Designing a minibinder against urease subunit gamma

The target is urease subunit gamma: MELTPREKDKLLLFTAALLAERRLARGLKLNYPEAVALISAAVLEGARDGRTVAELMSLGREVLTREQVMPGIAEMLHDVQVEATFPDGTKLVTVHDPIV

The starting minibinder is: SEREEAEKVLDELAELAEEIEEEIYAVIGPEEAEIFREHVDEYFEKAAEMVKNGASAEELIDAFEDMQIEANAEIRKKLAQ

Structure prediction before any mutation:
């Protein structure tokens, strides 16, 4: 069994999020894939920390402000869906309108 | 076989780790890339033992994720200095 594209994308997500954090620290605004990566990674790490689906849906809306992303990104990003592993199994977490 | 699948996954994870290290080097810096590389080296020593003990491809991937989280935490801590 080889790594599927989905598995590779999930593994690269942690790196993409780290790089996005560096961009924010430099005072730069995030583009669409960078925003998705940062929100998604926060959900994934929270799931491994034992937070519930409900907690992560709320936490995901607290990751980025409108000022931290390029113009238009907040309006483009309707949903971020993350398949996260919890102690009791894999579940789908959907963060609706993550940038208010 | 399951063992052959695990070894093939390790080869792919090694390639992915090199890609990740290059991106960290390019975007963040050489010291942070070295931190990641040290964690990767420790992972592959552990992974060899895991395969010897019958670990599945899924278990190897999960351990790789754990290593990434730990490496990133150390990188974040260094950047906060």
């Amino acid at each position: 069994m080889e790594l599927t594209p989905r598995e590779k994308d999930k593994l690269l997500l942690f790196t993409a999020a780290l790089l996005a954090e560096r961009r924010l620290a430099r005072g730069l605004k995030l583009n669409y894939p960078e925003a998705v990566a940062l929100i998604s990674a926060a959900v994934l790490e929270g799931a491994r920390d034992g937070r519930t689906v409900a907690e992560l849906m709320s936490l995901g809306r607290e990751v980025l402000t409108r000022e931290q992303v390029m113009p238009g990104i907040a309006e483009m990003l309707h949903d971020v869906q993350v398949e996260a592993t919890f102690p009791d199994g894999t579940k789908l977490v959907t963060v609706h309108d993550p940038i208010v | 076989s399951e063992r052959e699948e695990a070894e093939k996954v390790l080869d792919e994870l090694a390639e992915l780790a090199e890609e990740i290290e290059e991106e960290i080097y390019a975007v963040i810096g050489p010291e942070e890339a070295e931190i990641f590389r040290e964690h990767v080296d420790e992972y592959f020593e552990k992974a060899a033992e895991m395969v010897k003990n019958g670990a599945s491809a899924e278990e190897l991937i999960d351990a790789f994720e754990d290593m990434q989280i730990e490496a990133n935490a150390e990188i974040r801590k260094k950047l906060a200095q």

Every structure and binding effect described here is computed rather than measured.

Q: In the starting binder, our first reference, Gln68 lies against target Phe14 and hydrogen-bonds to the backbone of target Leu11, while Glu70 has no steady partner. What happens on changing glutamine 68 to leucine and glutamate 70 to aspartate?

A: The mutant is expected to enhance affinity and becomes the reference. Leu68 trades the hydrogen bond for nonpolar contact with target Leu11 and Phe14, and Asp70 forms a salt bridge with target Arg48. Either gain may outweigh the salt bridges lost elsewhere, to target Glu2 and Lys10.

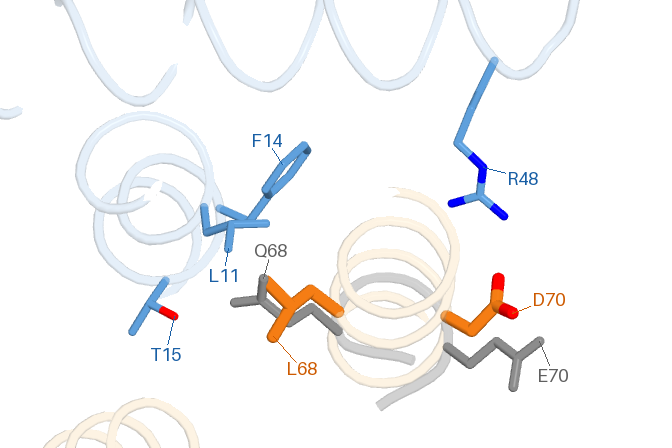
Glutamine 68 to leucine and glutamate 70 to aspartate, with old side chains gray, new ones orange, and target Leu11, Phe14, Thr15 and Arg48 blue. Only one of the repeated predictions is pictured each time, with dashes for its possible hydrogen bonds; the text counts only contacts that most of the models share.

Q: Binder Ile24 only grazes target Leu18, and binder Glu58 makes no lasting contact. How do isoleucine 24 to leucine and glutamate 58 to lysine fare?

A: The pair comes out behind in the prediction and is dropped. Leu24 brushes target Thr15 and Leu18, and Lys58 finds no partner. These contacts do not explain the loss.

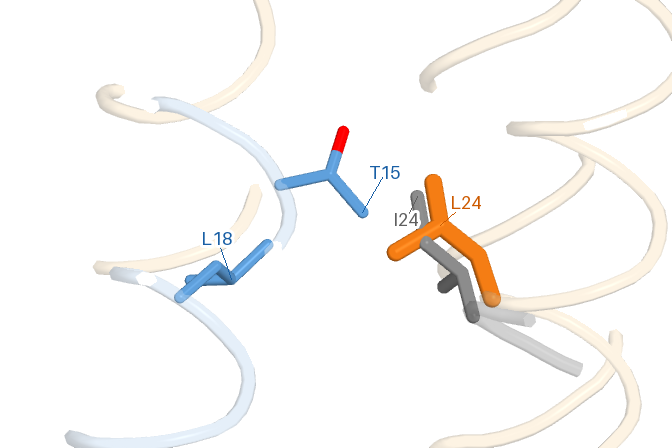
Isoleucine 24 to leucine, beside target Thr15 and Leu18.

Q: What about glutamate 2 to arginine, glutamate 5 to lysine and glutamate 58 to lysine? None of these binder glutamates steadily touches the target in the reference.

A: The calculation favors this mutant, which becomes the reference. Binder Lys5 and Lys8 now rest against target Glu2, and binder Glu12 gains contact with target Met1 and a hydrogen bond to the backbone of target Glu2. Making a very acidic binder less negative plausibly helps it approach that glutamate, though no single mutation can be credited.

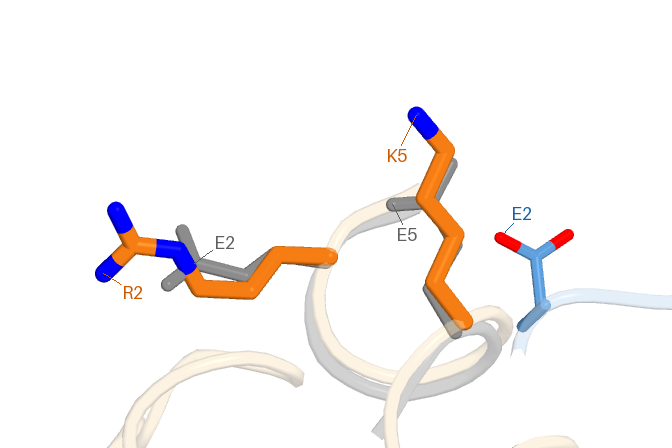
Glutamate 5 to lysine and glutamate 2 to arginine, with target Glu2.

Q: Binder Glu23 skims target Thr15 and Leu19, while binder Ile61 sits against target Leu3 and Leu11. What follows from glutamate 23 to histidine and isoleucine 61 to alanine?

A: They are expected to reduce affinity greatly, so the reference stands. Ala61 hardly reaches either leucine, His23 only brushes target Leu19, and binder Ile20 loses target Leu12. The small alanine probably leaves a gap in the nonpolar interface.

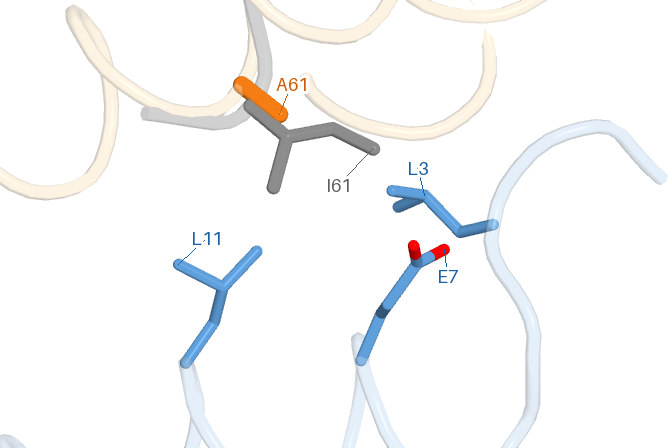
Isoleucine 61 to alanine, with target Leu3, Glu7 and Leu11.

Q: Suppose we change valine 9 to lysine, glutamate 19 to aspartate, isoleucine 20 to valine and arginine 76 to glutamine. On the target, Val9 touches Glu2, Glu19 grazes Lys8, Ile20 covers Leu12 and Thr15, and Arg76 forms salt bridges with Glu21 and Glu45. What should we expect?

A: The set is predicted to be very harmful and is discarded. The binder cannot be placed with confidence, so its new contacts are unknown. Removing the charge at 76 and trimming the side chain at 20 are both plausible causes.

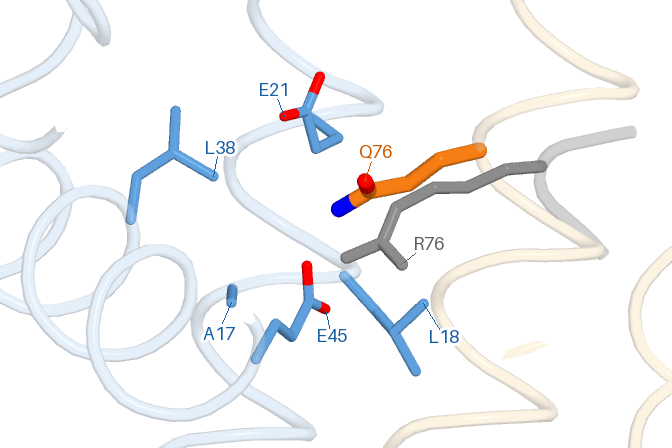
Arginine 76 to glutamine, with target Leu18, Glu21 and Glu45.

Q: Binder Ala6 has no steady partner, and Val9 touches target Glu2. Binder Glu12 lies along target Met1 and Leu3, hydrogen-bonding to the backbone there, and Ile69 meets target Phe14, Glu45 and Arg48. How do alanine 6 to arginine, valine 9 to leucine, glutamate 12 to lysine and isoleucine 69 to alanine compare?

A: They come out far behind in the prediction and are not kept. Leu9 reaches target Leu3, but Lys12 loses the backbone hydrogen bonds and Ala69 loses target Glu45. Lysine cannot accept hydrogen bonds as glutamate does, which may account for part of the cost.

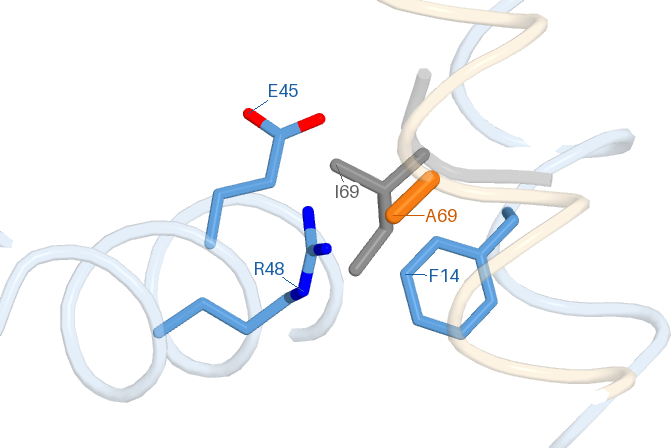
Isoleucine 69 to alanine, with target Phe14, Glu45 and Arg48.

Q: Binder Leu16 nestles among target Lys8, Leu11 and Leu12, with Glu19 near target Lys8, Ile20 on target Leu12 and Thr15, and Ile69 on target Phe14. What comes of leucine 16 to asparagine, glutamate 19 to arginine, isoleucine 20 to valine and isoleucine 69 to methionine?

A: The calculation strongly disfavors them, leaving the reference unchanged. No reliable arrangement of the complex emerges. A polar asparagine facing the target's leucines is a likely liability, although it is not tested alone.

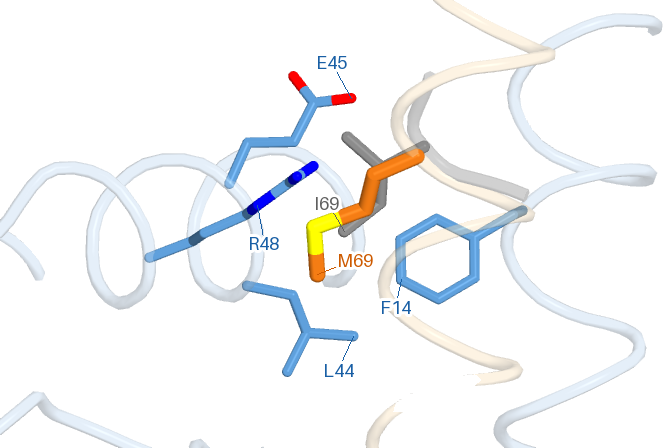
Isoleucine 69 to methionine, with target Phe14, Leu44, Glu45 and Arg48.

Q: Binder Leu13 contacts target Leu3. In this reference, binder Glu65 again forms a salt bridge with target Lys10, and it lies across target Leu11 and Phe14. What do leucine 13 to glutamate and glutamate 65 to serine do?

A: The pair is expected to reduce affinity sharply and is set aside. With no trustworthy model of the complex, we can only infer that a charge suits target Leu3 poorly, or that serine is too short to cover target Leu11 and Phe14.

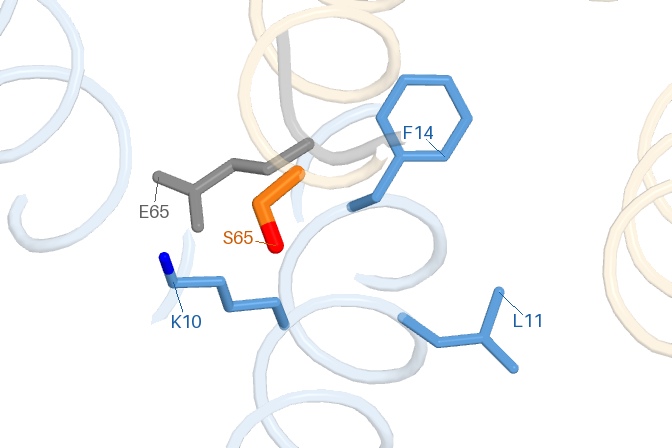
Glutamate 65 to serine, with target Lys10, Leu11 and Phe14.

Q: Binder Ile20 rests on target Leu12 and Thr15, and binder Phe64 on target Leu11. What if we change isoleucine 20 to alanine and phenylalanine 64 to leucine?

A: The prediction puts this mutant far behind, and the reference holds. Ala20 keeps only target Thr15, Leu64 scarcely reaches target Leu11, and binder Lys5, Lys8 and Val9 let go of target Glu2. Despite new contacts elsewhere, the smaller side chains probably fill the interface less well.

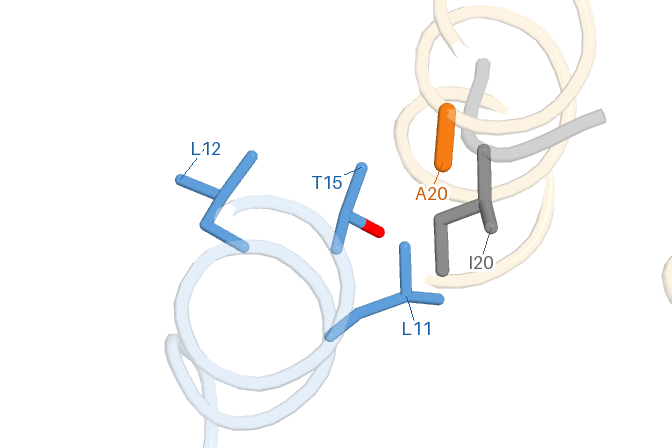
Isoleucine 20 to alanine, with target Leu11, Leu12 and Thr15.

Q: Consider lysine 8 to histidine, asparagine 72 to tyrosine and arginine 76 to tyrosine. Binder Lys8 touches target Glu2, Asn72 meets target Leu18 and hydrogen-bonds to the backbone of target Phe14, and Arg76 pairs with target Glu21 and Glu45. Which way does this go?

A: It is strongly disfavored by the calculation and is not carried forward. The binder's position is uncertain. Tyrosine may be too bulky for the backbone contact at 72, and it lacks the positive charge that matches the target glutamates at 76.

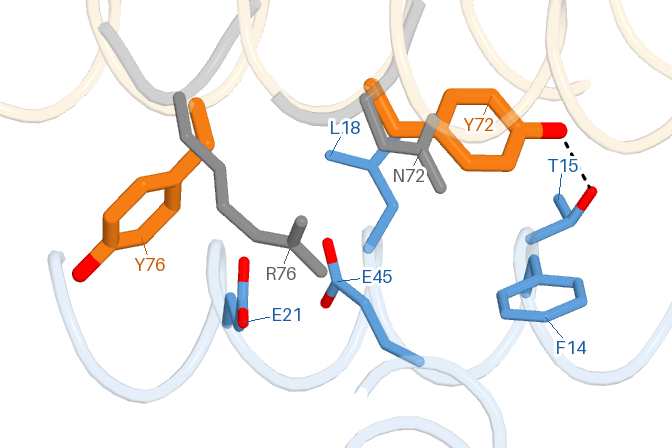
Asparagine 72 to tyrosine and arginine 76 to tyrosine, with target Phe14, Leu18, Glu21 and Glu45.

Q: Near the end of the binder's third helix, Ile75 leans on target Leu18 and Leu79 grazes target Arg22. How do isoleucine 75 to methionine and leucine 79 to alanine turn out?

A: They are predicted to be harmful and are dropped. Met75 still meets target Leu18, while Ala79 loses contact. Salt bridges appear elsewhere, from binder Glu19 to target Lys8 and binder Glu32 to target Arg22, so the contacts offer no clear explanation.

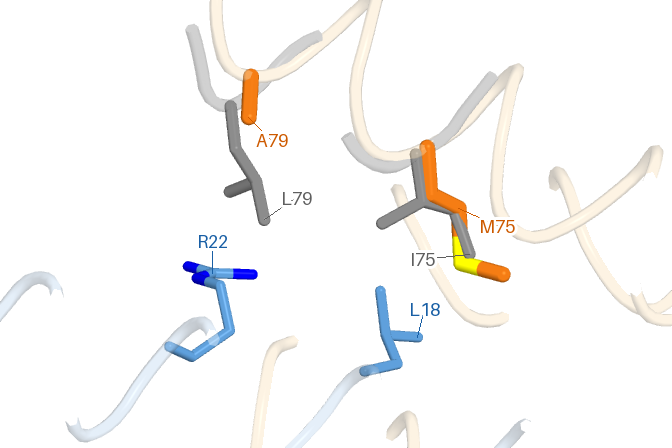
Isoleucine 75 to methionine and leucine 79 to alanine, with target Leu18 and Arg22.

Q: Binder Lys5 touches target Glu2, Glu65 and Asp70 pair with target Lys10 and Arg48 respectively, and Asn72 bonds to the backbone of target Phe14. What about lysine 5 to glutamate, glutamate 65 to aspartate, aspartate 70 to glutamate and asparagine 72 to glutamate?

A: This mutant is expected to reduce affinity greatly, and the reference stays. Its contacts cannot be modelled reliably. Glu5 may repel target Glu2, and a charged Glu72 cannot donate a hydrogen bond as asparagine can.

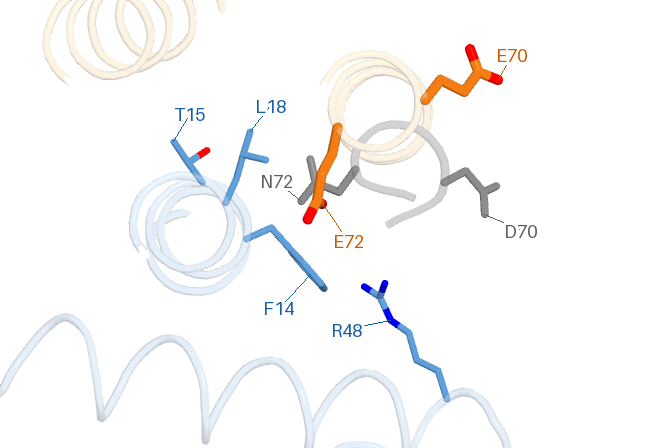
Asparagine 72 to glutamate and aspartate 70 to glutamate, with target Phe14, Thr15, Leu18 and Arg48.

Q: Binder Glu12 hydrogen-bonds to the backbone of target Glu2 and Leu3, and binder Glu65 meets target Lys10, Leu11 and Phe14. What is the effect of glutamate 12 to leucine with glutamate 65 to arginine?

A: The combination is predicted to be very harmful and is rejected. Leu12 still touches target Leu3 and Arg65 still covers target Leu11 and Phe14, but the backbone bonds and the salt bridge are gone. Losing those bonds, or putting a positive charge near target Lys10, could be responsible.

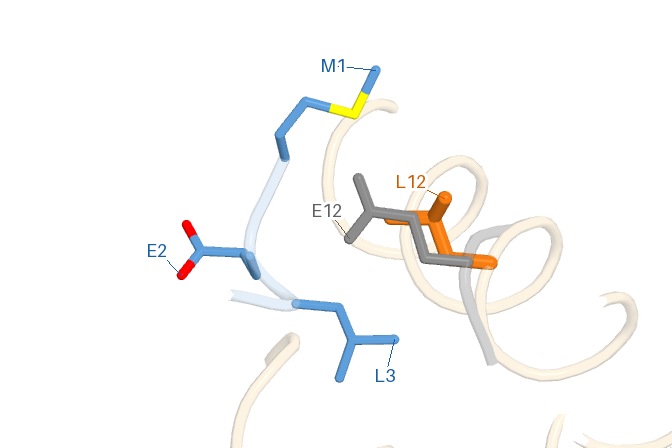
Glutamate 12 to leucine, with target Met1, Glu2 and Leu3.

Q: Now take glutamate 12 to alanine, glutamate 19 to methionine, isoleucine 69 to phenylalanine and isoleucine 75 to lysine. In order, the old residues hold the target's N-terminal backbone, graze its Lys8, lie on its Phe14 and touch its Leu18. Where does this mutant land?

A: Far behind in the prediction, so nothing is kept. No dependable binding position is found. Alanine cannot make glutamate's hydrogen bonds, Phe69 may crowd target Phe14, and Lys75 brings a charge to a nonpolar contact; any of these could matter.

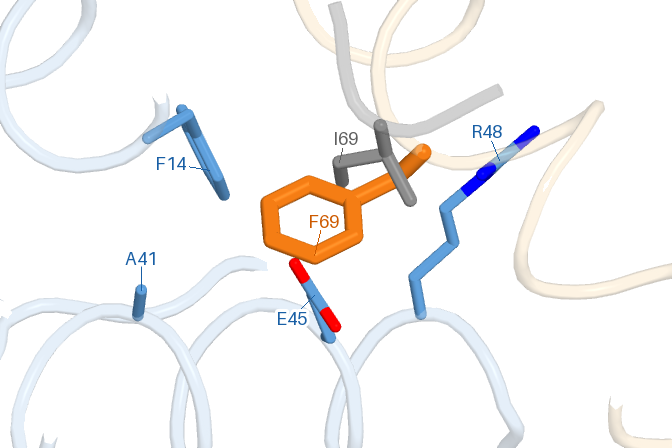
Isoleucine 69 to phenylalanine, with the mutant laid onto the reference's pose beside target Phe14, Ala41, Glu45 and Arg48.

Q: And glutamate 12 to leucine, glutamate 19 to glycine, glutamate 65 to isoleucine and isoleucine 69 to serine? The old residues face the target's N-terminus, its Lys8, its Lys10 and Leu11, and its Phe14 and Arg48, respectively.

A: The calculation heavily disfavors the set, and the reference remains. The complex is too uncertain to show contacts. Possible causes include lost hydrogen bonds at 12, lost nonpolar bulk at 69, and a glycine loosening the binder's first helix.

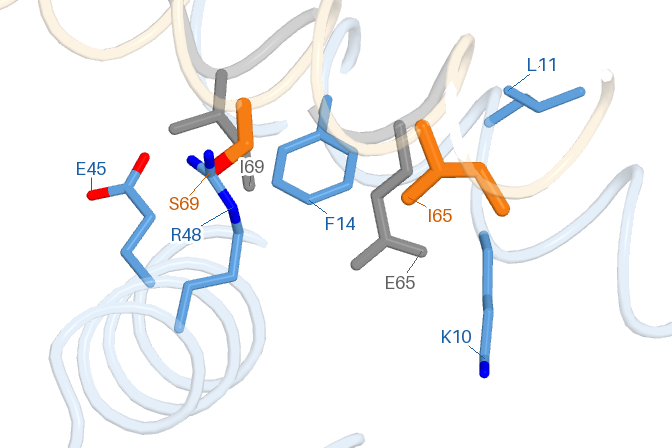
Isoleucine 69 to serine and glutamate 65 to isoleucine, with target Lys10, Leu11, Phe14, Glu45 and Arg48.

Q: Binder Glu23 skims target Thr15 and Leu19, Val27 touches target Leu19, Lys52 has no steady partner, and Glu65 meets target Lys10, Leu11 and Phe14. What follows from glutamate 23 to isoleucine, valine 27 to alanine, lysine 52 to glutamate and glutamate 65 to glutamine?

A: Together they are predicted to be helpful, and the mutant becomes the reference. Gln65 gives up the salt bridge but still covers target Leu11 and Phe14, suggesting that the charge there is dispensable. The other mutated positions keep much the same contacts. Binder Glu19 gains a salt bridge with target Lys8, but that also appears in a disfavored mutant, so the source of the gain is unclear.

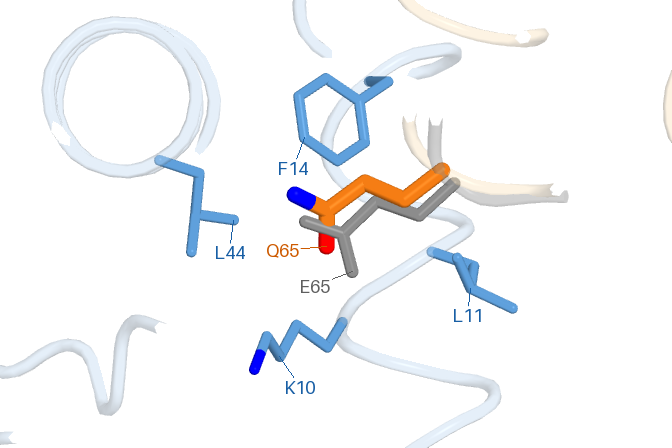
Glutamate 65 to glutamine, with target Lys10, Leu11, Phe14 and Leu44.

This reference is the best design overall, far ahead of the start in the prediction and with a confidently modelled interface. It carries forward Arg2, Lys5, Ile23, Ala27, Glu52, Lys58, Gln65, Leu68 and Asp70.

Its sequence is: SRREKAEKVLDELAELAEEIEEIIYAAIGPEEAEIFREHVDEYFEKAAEMVENGASAKELIDAFQDMLIDANAEIRKKLAQ

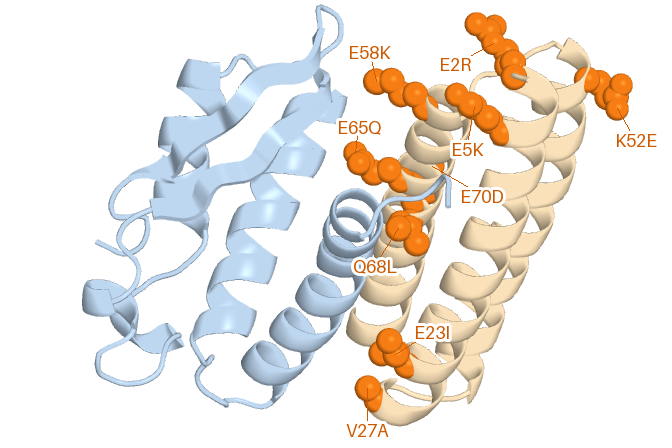
The final complex, with the target pale blue, the binder pale orange and the side chains that differ from the start as orange spheres.

Because the mutations come in groups, the preferences at single positions are inferences. The predictions favor a binder that covers target Leu3, Leu11, Leu12, Phe14 and Leu18 with substantial nonpolar side chains: Leu13, Leu16, Ile20 and Ile28 on its first helix, and Ile61, Phe64, Leu68, Ile69 and Ile75 on its third. Glutamine or glutamate suits binder position 65.

Around that core, they favor binder Glu12 and Asn72 for hydrogen bonds to the target backbone, Lys5 and Lys8 beside target Glu2, Asp66 and Asp70 against target Arg48, and Arg76 against target Glu21. They disfavor mutants that shrink binder positions 20, 61, 64 or 69, put polar or charged groups at 13, 16 or 75, or replace Glu12, Asn72 or Arg76.